The surface this antibody covers is a short stretch of helices, loops and strand on a bacterial helix-turn-helix domain protein. Arginines dot the patch, with a methionine and a tyrosine offering flatter, greasier footing among them.

Target: MIQLDIVFGAPVRYIQSMAEEIKRLFTVNEACTYLSISRMSLYRMMERKEIAPVKIGNRTLFDKRDLDEFIEKAKK

Starting antibody, heavy and light variable domains: VH: QVQLVESGAEVKKPGSSVKVSCKASGGTFSSYYISWVRQAPGRGLEWMGRFDAQDDDTNYAQNFPGRVTITADKSTSTVYMELRSLTSDDTAVYYCARDEDYGVIDVWGQGTMVTVSS VL: AIRMTQSPSTLSASVGDRVTITCRASQTINRDLAWYQQKPGKAPKLLIYDASKLQSGVPSRFSGSGSGTEFTLTISSLQPDDFATYYCQQEDSSGLFTFGQGTRLEIK

Every structure here is modelled, and every binding verdict is computed rather than measured. Numbering runs sequentially along each chain. Antibody residues are marked heavy or light, and all others are the target's. Each mutant is built on, and compared with, the template, meaning the best design so far.

Does a mutant with glutamine in place of heavy Asp52, glutamate in place of heavy Asp57 and tyrosine in place of light Ser93 improve predicted binding? In CDR-H2, heavy Asp52 has no steady partner and heavy Asp57 grazes Asn29. Light Ser93, in CDR-L3, rests against Ser36 and Ile37.

Prediction: No, it's roughly neutral. The glutamine finds no partner, and the tyrosine keeps the serine's. The longer glutamate hydrogen-bonds to Thr27 and Asn29, but it sits near like-charged Glu30, and heavy Gln54 loses its bond to the Thr60 backbone. Gains and losses may cancel.

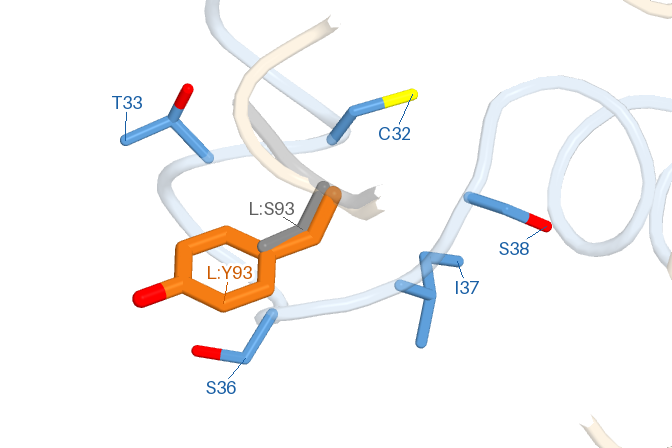
Tyrosine (orange) in place of light Ser93 (gray), beside target Ser36 and Ile37 (blue). In every panel, a dashed line is a polar contact in that particular model; a bond that most other predictions lack is treated as absent in the text.

How would you categorise lysine in place of heavy Asp101, proline in place of heavy Gly103 and tyrosine in place of light Ser93? In CDR-H3, the aspartate lies against Tyr43 and the glycine only brushes Arg39. The serine meets Ser36 and Ile37.

Prediction: Affinity-enhancing, so this becomes the template. The lysine stays on Tyr43, the tyrosine lies on Ile37, and the proline packs against Arg39 and Met40. Proline's ring plausibly fills space and stiffens the loop, though the three changes share the credit.

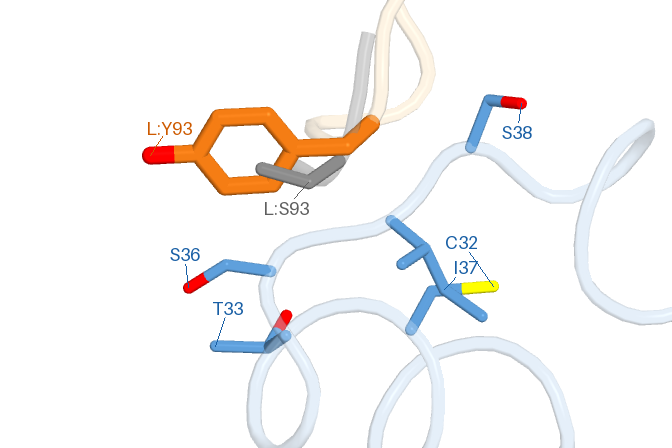
Tyrosine in place of light Ser93, near target Ser36, Ile37 and Ser38.

Is modelled binding preserved with glutamate in place of heavy Gln54, leucine in place of heavy Lys101 and glycine in place of heavy Pro103? The glutamine touches Arg59 and bonds to the Thr60 backbone, the lysine touches Tyr43, and the proline meets Arg39 and Met40.

Prediction: No, it's reduced. Glutamate and leucine keep the old contacts, with the glutamate adding Asn58. Glycine hardly reaches Arg39, however, and heavy Tyr102 leaves Met40. Thinner packing around that methionine is a likely cost.

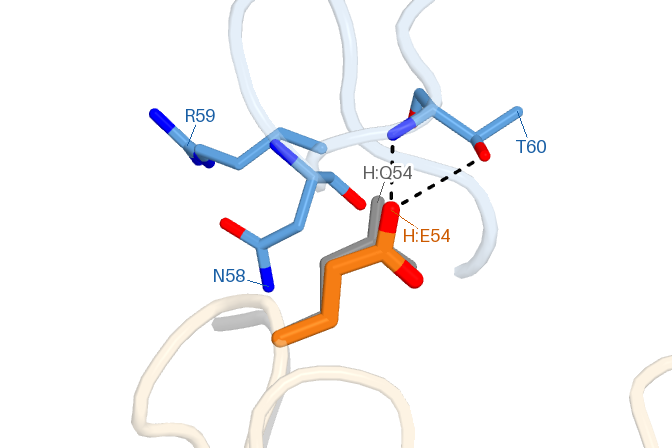
Glutamate in place of heavy Gln54, beside target Asn58, Arg59 and Thr60.

Which is predicted to bind more tightly, the template or a mutant with isoleucine in place of light Arg31? This CDR-L1 arginine just skims Arg44.

Prediction: Neither; they look equivalent. Isoleucine packs against Arg44 and removes a positive charge, while heavy Lys101 slips off Tyr43. The position seems tolerant.

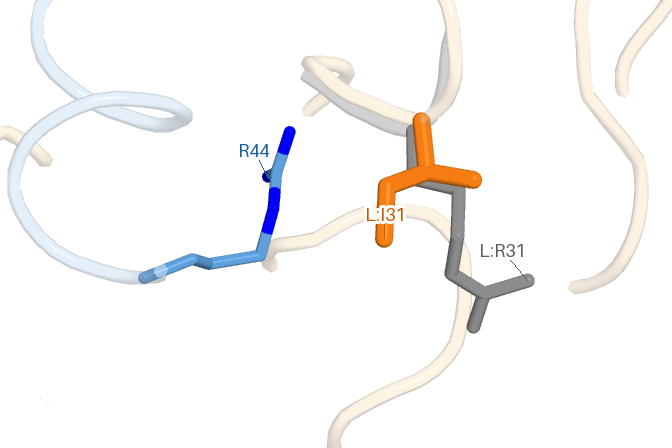
Isoleucine in place of light Arg31, next to target Arg44.

Are valine in place of heavy Ser30, serine in place of heavy Asp99 and phenylalanine in place of heavy Tyr102 expected to strengthen or weaken binding? Heavy Ser30 hydrogen-bonds to Asn58, and the aspartate forms a salt bridge with Arg39. The tyrosine lies on Met40 and Tyr43 and bonds to Glu47.

Prediction: They weaken it. Valine and phenylalanine merely touch Asn58 and Glu47, respectively, and serine scarcely reaches Arg39. The lost salt bridge is a good suspect, but two hydrogen bonds go with it and no change is isolated.

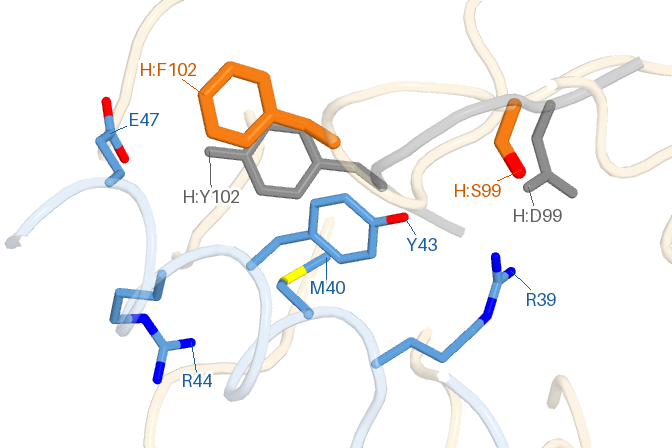
Phenylalanine in place of heavy Tyr102 and serine in place of heavy Asp99, with target Arg39, Met40, Tyr43 and Glu47.

Is a mutant with serine in place of light Asp32 modelled as a weaker or stronger partner? This CDR-L1 aspartate bonds to Ser38, touches Met40 and pairs with Arg44.

Prediction: Weaker, it appears. Serine keeps only Met40, and new bonds from light Asn30 to Ser41 and Arg44 don't compensate. Shorter and uncharged, serine probably cannot bridge Ser38 and Arg44 as a carboxylate does.

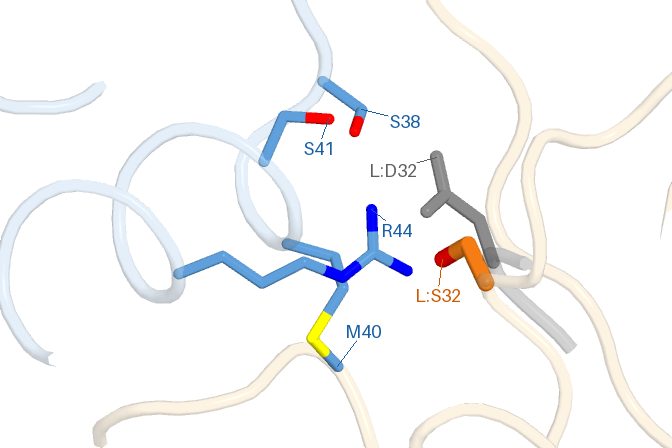
Serine in place of light Asp32, among target Ser38, Met40, Ser41 and Arg44.

Does phenylalanine in place of light Asp50 improve computed binding? This CDR-L2 aspartate touches Met40 and also forms a salt bridge with Arg44.

Prediction: No, it's about neutral. The ring packs against Met40 and Arg44, perhaps making up for the lost charge pairing. Light Asp32 loses its salt bridge too, hinting that its Ser38 bond is an important part of its job.

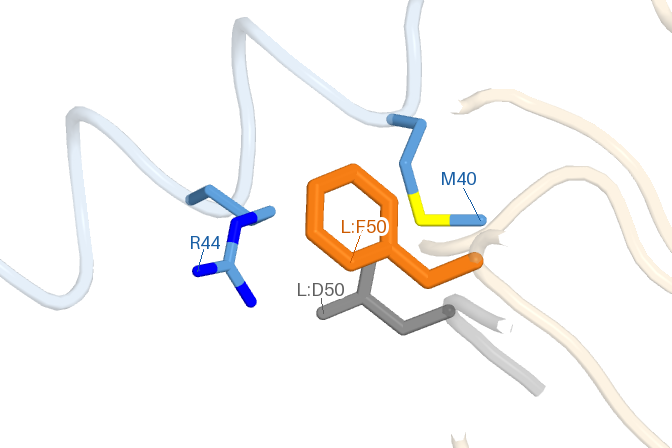
Phenylalanine in place of light Asp50, by target Met40 and Arg44.

Where do tyrosine in place of heavy Gln54, arginine in place of heavy Tyr102 and threonine in place of heavy Pro103 fall on predicted affinity? The original residues engage Arg59 and Thr60; Met40, Tyr43 and Glu47; and Arg39 and Met40, respectively.

Prediction: Strongly affinity-reducing. The mutant has no reliable modelled pose, so contacts cannot explain the result. Adding arginine to an arginine-rich patch is one possible problem.

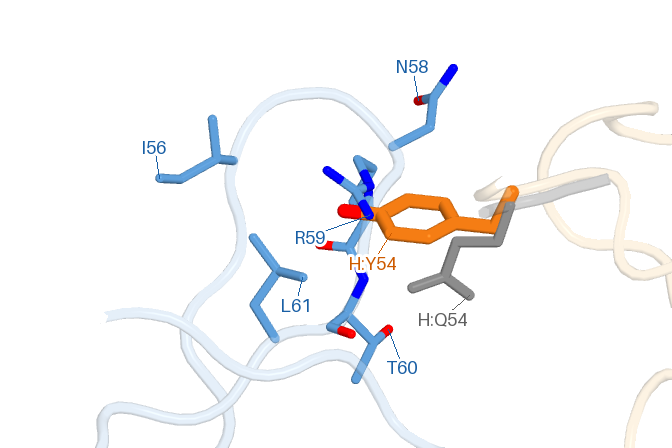
Tyrosine in place of heavy Gln54, with the mutant overlaid on the earlier pose, near target Asn58, Arg59 and Thr60.

Is binding expected to hold up with glutamate in place of heavy Gln54, leucine in place of heavy Lys101 and phenylalanine in place of heavy Tyr102? The glutamine meets Arg59 and Thr60, the lysine Tyr43, and the tyrosine Met40, Tyr43 and Glu47.

Prediction: No, it's reduced. Glutamate gains a bond to Thr60, but leucine has no steady partner and phenylalanine keeps only Met40. Uncovering Tyr43 may be the cost. The same glutamate and leucine appeared in an earlier setback, so they remain suspects themselves.

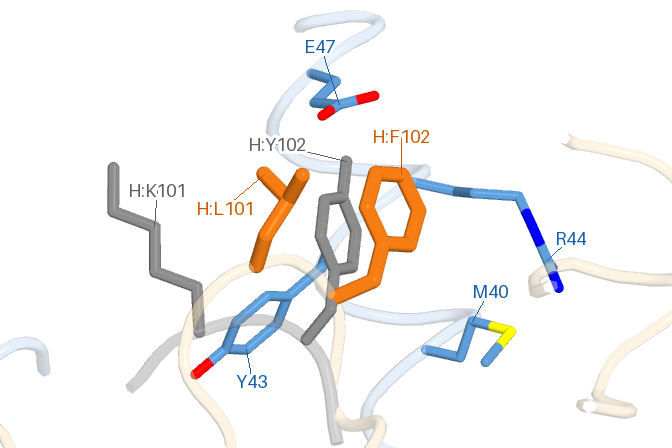
Phenylalanine in place of heavy Tyr102 and leucine in place of heavy Lys101, near target Met40, Tyr43 and Glu47.

Which is predicted to bind more tightly, the template or a mutant with histidine in place of light Asp32, methionine in place of light Tyr93 and tryptophan in place of light Phe97? The aspartate engages Ser38, Met40 and Arg44, the tyrosine touches Ile37, and the phenylalanine grazes Arg39.

Prediction: The template, by a wide margin. The mutant's placement is too uncertain to read contacts from. Losing the aspartate fits the earlier serine result, though the other changes may contribute.

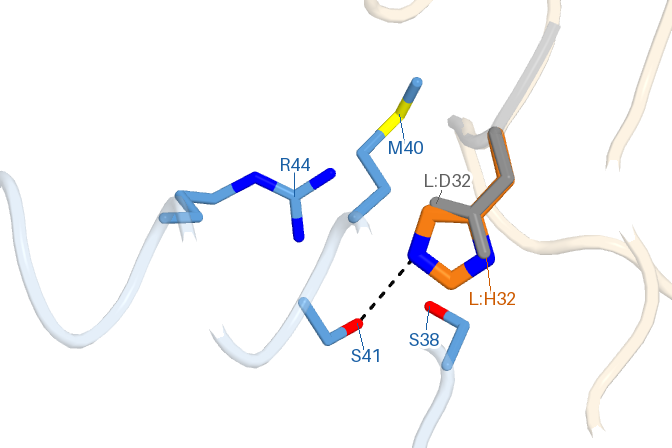
Histidine in place of light Asp32, with target Ser38, Met40, Ser41 and Arg44.

Are glutamine in place of heavy Asp52, glutamate in place of heavy Asp57 and proline in place of heavy Tyr102 predicted to strengthen or weaken binding? Neither aspartate has a steady partner in this template, while the tyrosine meets Met40, Tyr43 and Glu47.

Prediction: They strengthen it, and the mutant becomes the template. Glutamine brushes Asn29, and glutamate bonds to Thr27 and Asn29. Proline gives up Glu47 but keeps Met40 and Tyr43, and heavy Pro103 now reaches Tyr43 too. Adjacent prolines may hold the loop snugly against the helix. The two CDR-H2 changes were part of a neutral mutant earlier, which points toward the proline, but the backgrounds differ.

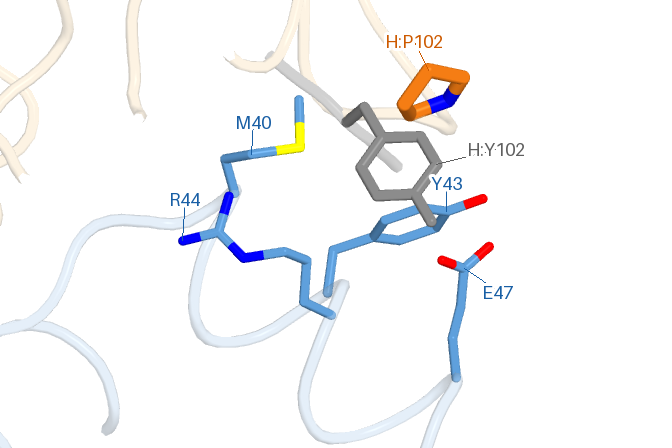
Proline in place of heavy Tyr102, near target Met40, Tyr43 and Glu47.

Is the antibody modelled as a weaker or stronger partner with aspartate in place of both heavy Gln54 and heavy Glu57, and glycine in place of heavy Pro103? The glutamine holds Arg59 and Thr60, the glutamate Thr27 and Asn29, and the proline Arg39, Met40 and Tyr43.

Prediction: Much weaker, it appears. Heavy Asp54 barely reaches Arg59, heavy Asp57 keeps only Asn29, and glycine just brushes Arg39. Heavy Asp55 also loses its salt bridge to Arg59. Every change shortens a side chain, so lost reach is the likely theme.

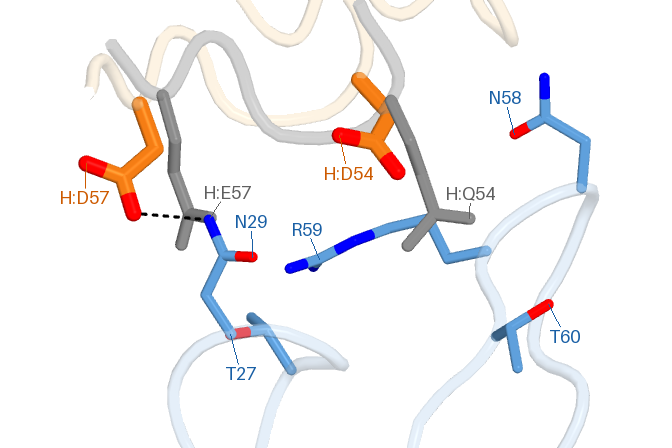
Aspartate in place of heavy Glu57 and heavy Gln54, with target Thr27, Asn29, Arg59 and Thr60.

Does threonine in place of heavy Arg50 improve predicted binding? This CDR-H2 arginine sits close to Arg39.

Prediction: Yes, and the change joins the template. Threonine makes no steady contact, while heavy Tyr33 gains packing against Asn29. The benefit probably comes from removing repulsion between the arginines.

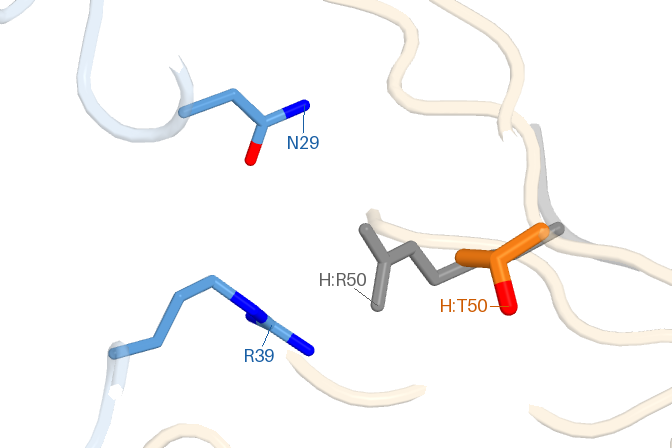
Threonine in place of heavy Arg50, with target Asn29 and Arg39.

How would you categorise tyrosine in place of both heavy Asp55 and heavy Lys101, with glutamine in place of light Tyr93? The aspartate touches Thr27 and pairs with Arg59, the lysine lies on Tyr43 near Lys55, and the tyrosine covers Ser36 and Ile37.

Prediction: Affinity-reducing. Heavy Tyr55 spreads over Thr27, Val28 and Thr60, adding backbone bonds, and the other replacements keep their packing partners. But the Arg59 salt bridge goes and heavy Tyr33 leaves Asn29, losses that may outweigh the new contacts.

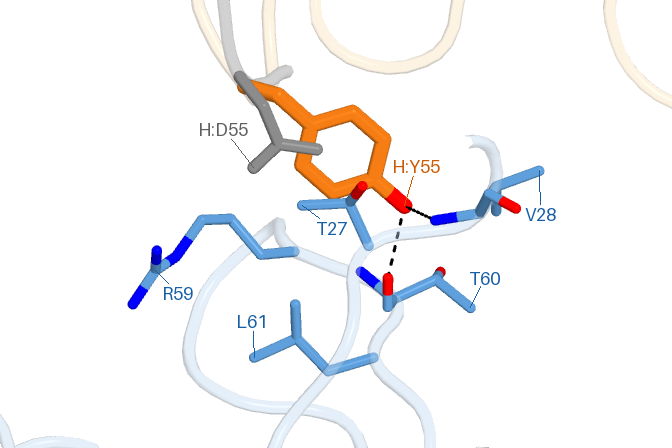
Tyrosine in place of heavy Asp55, among target Thr27, Val28, Arg59 and Thr60.

Is computed binding preserved with methionine in place of heavy Glu57? The glutamate packs against and bonds to Thr27 and Asn29, close to like-charged Glu30.

Prediction: No, it's reduced. Methionine finds no steady partner, and heavy Asp55 loses its Arg59 salt bridge. The glutamate's hydrogen bonds seem worth more than relief from Glu30.

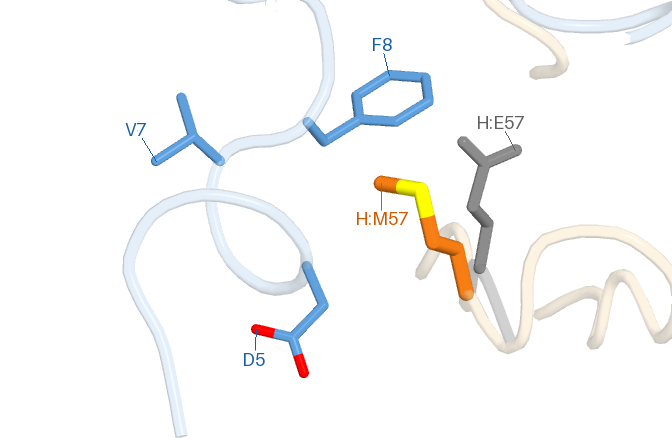
Methionine in place of heavy Glu57, with the old binder overlaid on the new pose and target Asp5, Val7 and Phe8 drawn.

The best design overall is the template that gained heavy Thr50. It also carries heavy Gln52, Glu57, Lys101, Pro102 and Pro103, plus light Tyr93. It is predicted to bind far better than the starting antibody, with a confidently modelled interface.

Its sequence: VH: QVQLVESGAEVKKPGSSVKVSCKASGGTFSSYYISWVRQAPGRGLEWMGTFQAQDDETNYAQNFPGRVTITADKSTSTVYMELRSLTSDDTAVYYCARDEKPPVIDVWGQGTMVTVSS VL: AIRMTQSPSTLSASVGDRVTITCRASQTINRDLAWYQQKPGKAPKLLIYDASKLQSGVPSRFSGSGSGTEFTLTISSLQPDDFATYYCQQEDYSGLFTFGQGTRLEIK

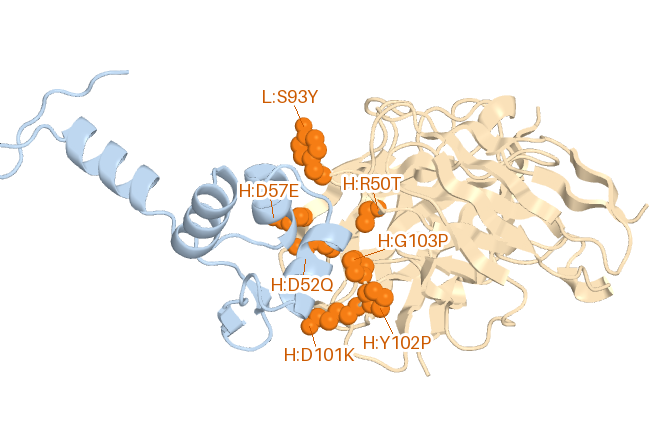
The final complex, with the target pale blue, the antibody pale orange and side chains that differ from the start as orange spheres.

So what does this target want? The predictions favor carboxylates facing its arginines: heavy Asp99 and light Glu91 at Arg39, heavy Asp55 at Arg59, and light Asp32 between Ser38 and Arg44. Light position 50 accepts either aspartate or phenylalanine. They favor compact prolines at heavy 102 and 103 over the Met40 and Tyr43 surface, and polar side chains with enough reach at heavy 54 and 57, glutamine for the Thr60 backbone and glutamate for Thr27 and Asn29. They argue against a positive charge beside Arg39, a return to glycine at heavy 103, and giving up the carboxylate at light 32 or heavy 57.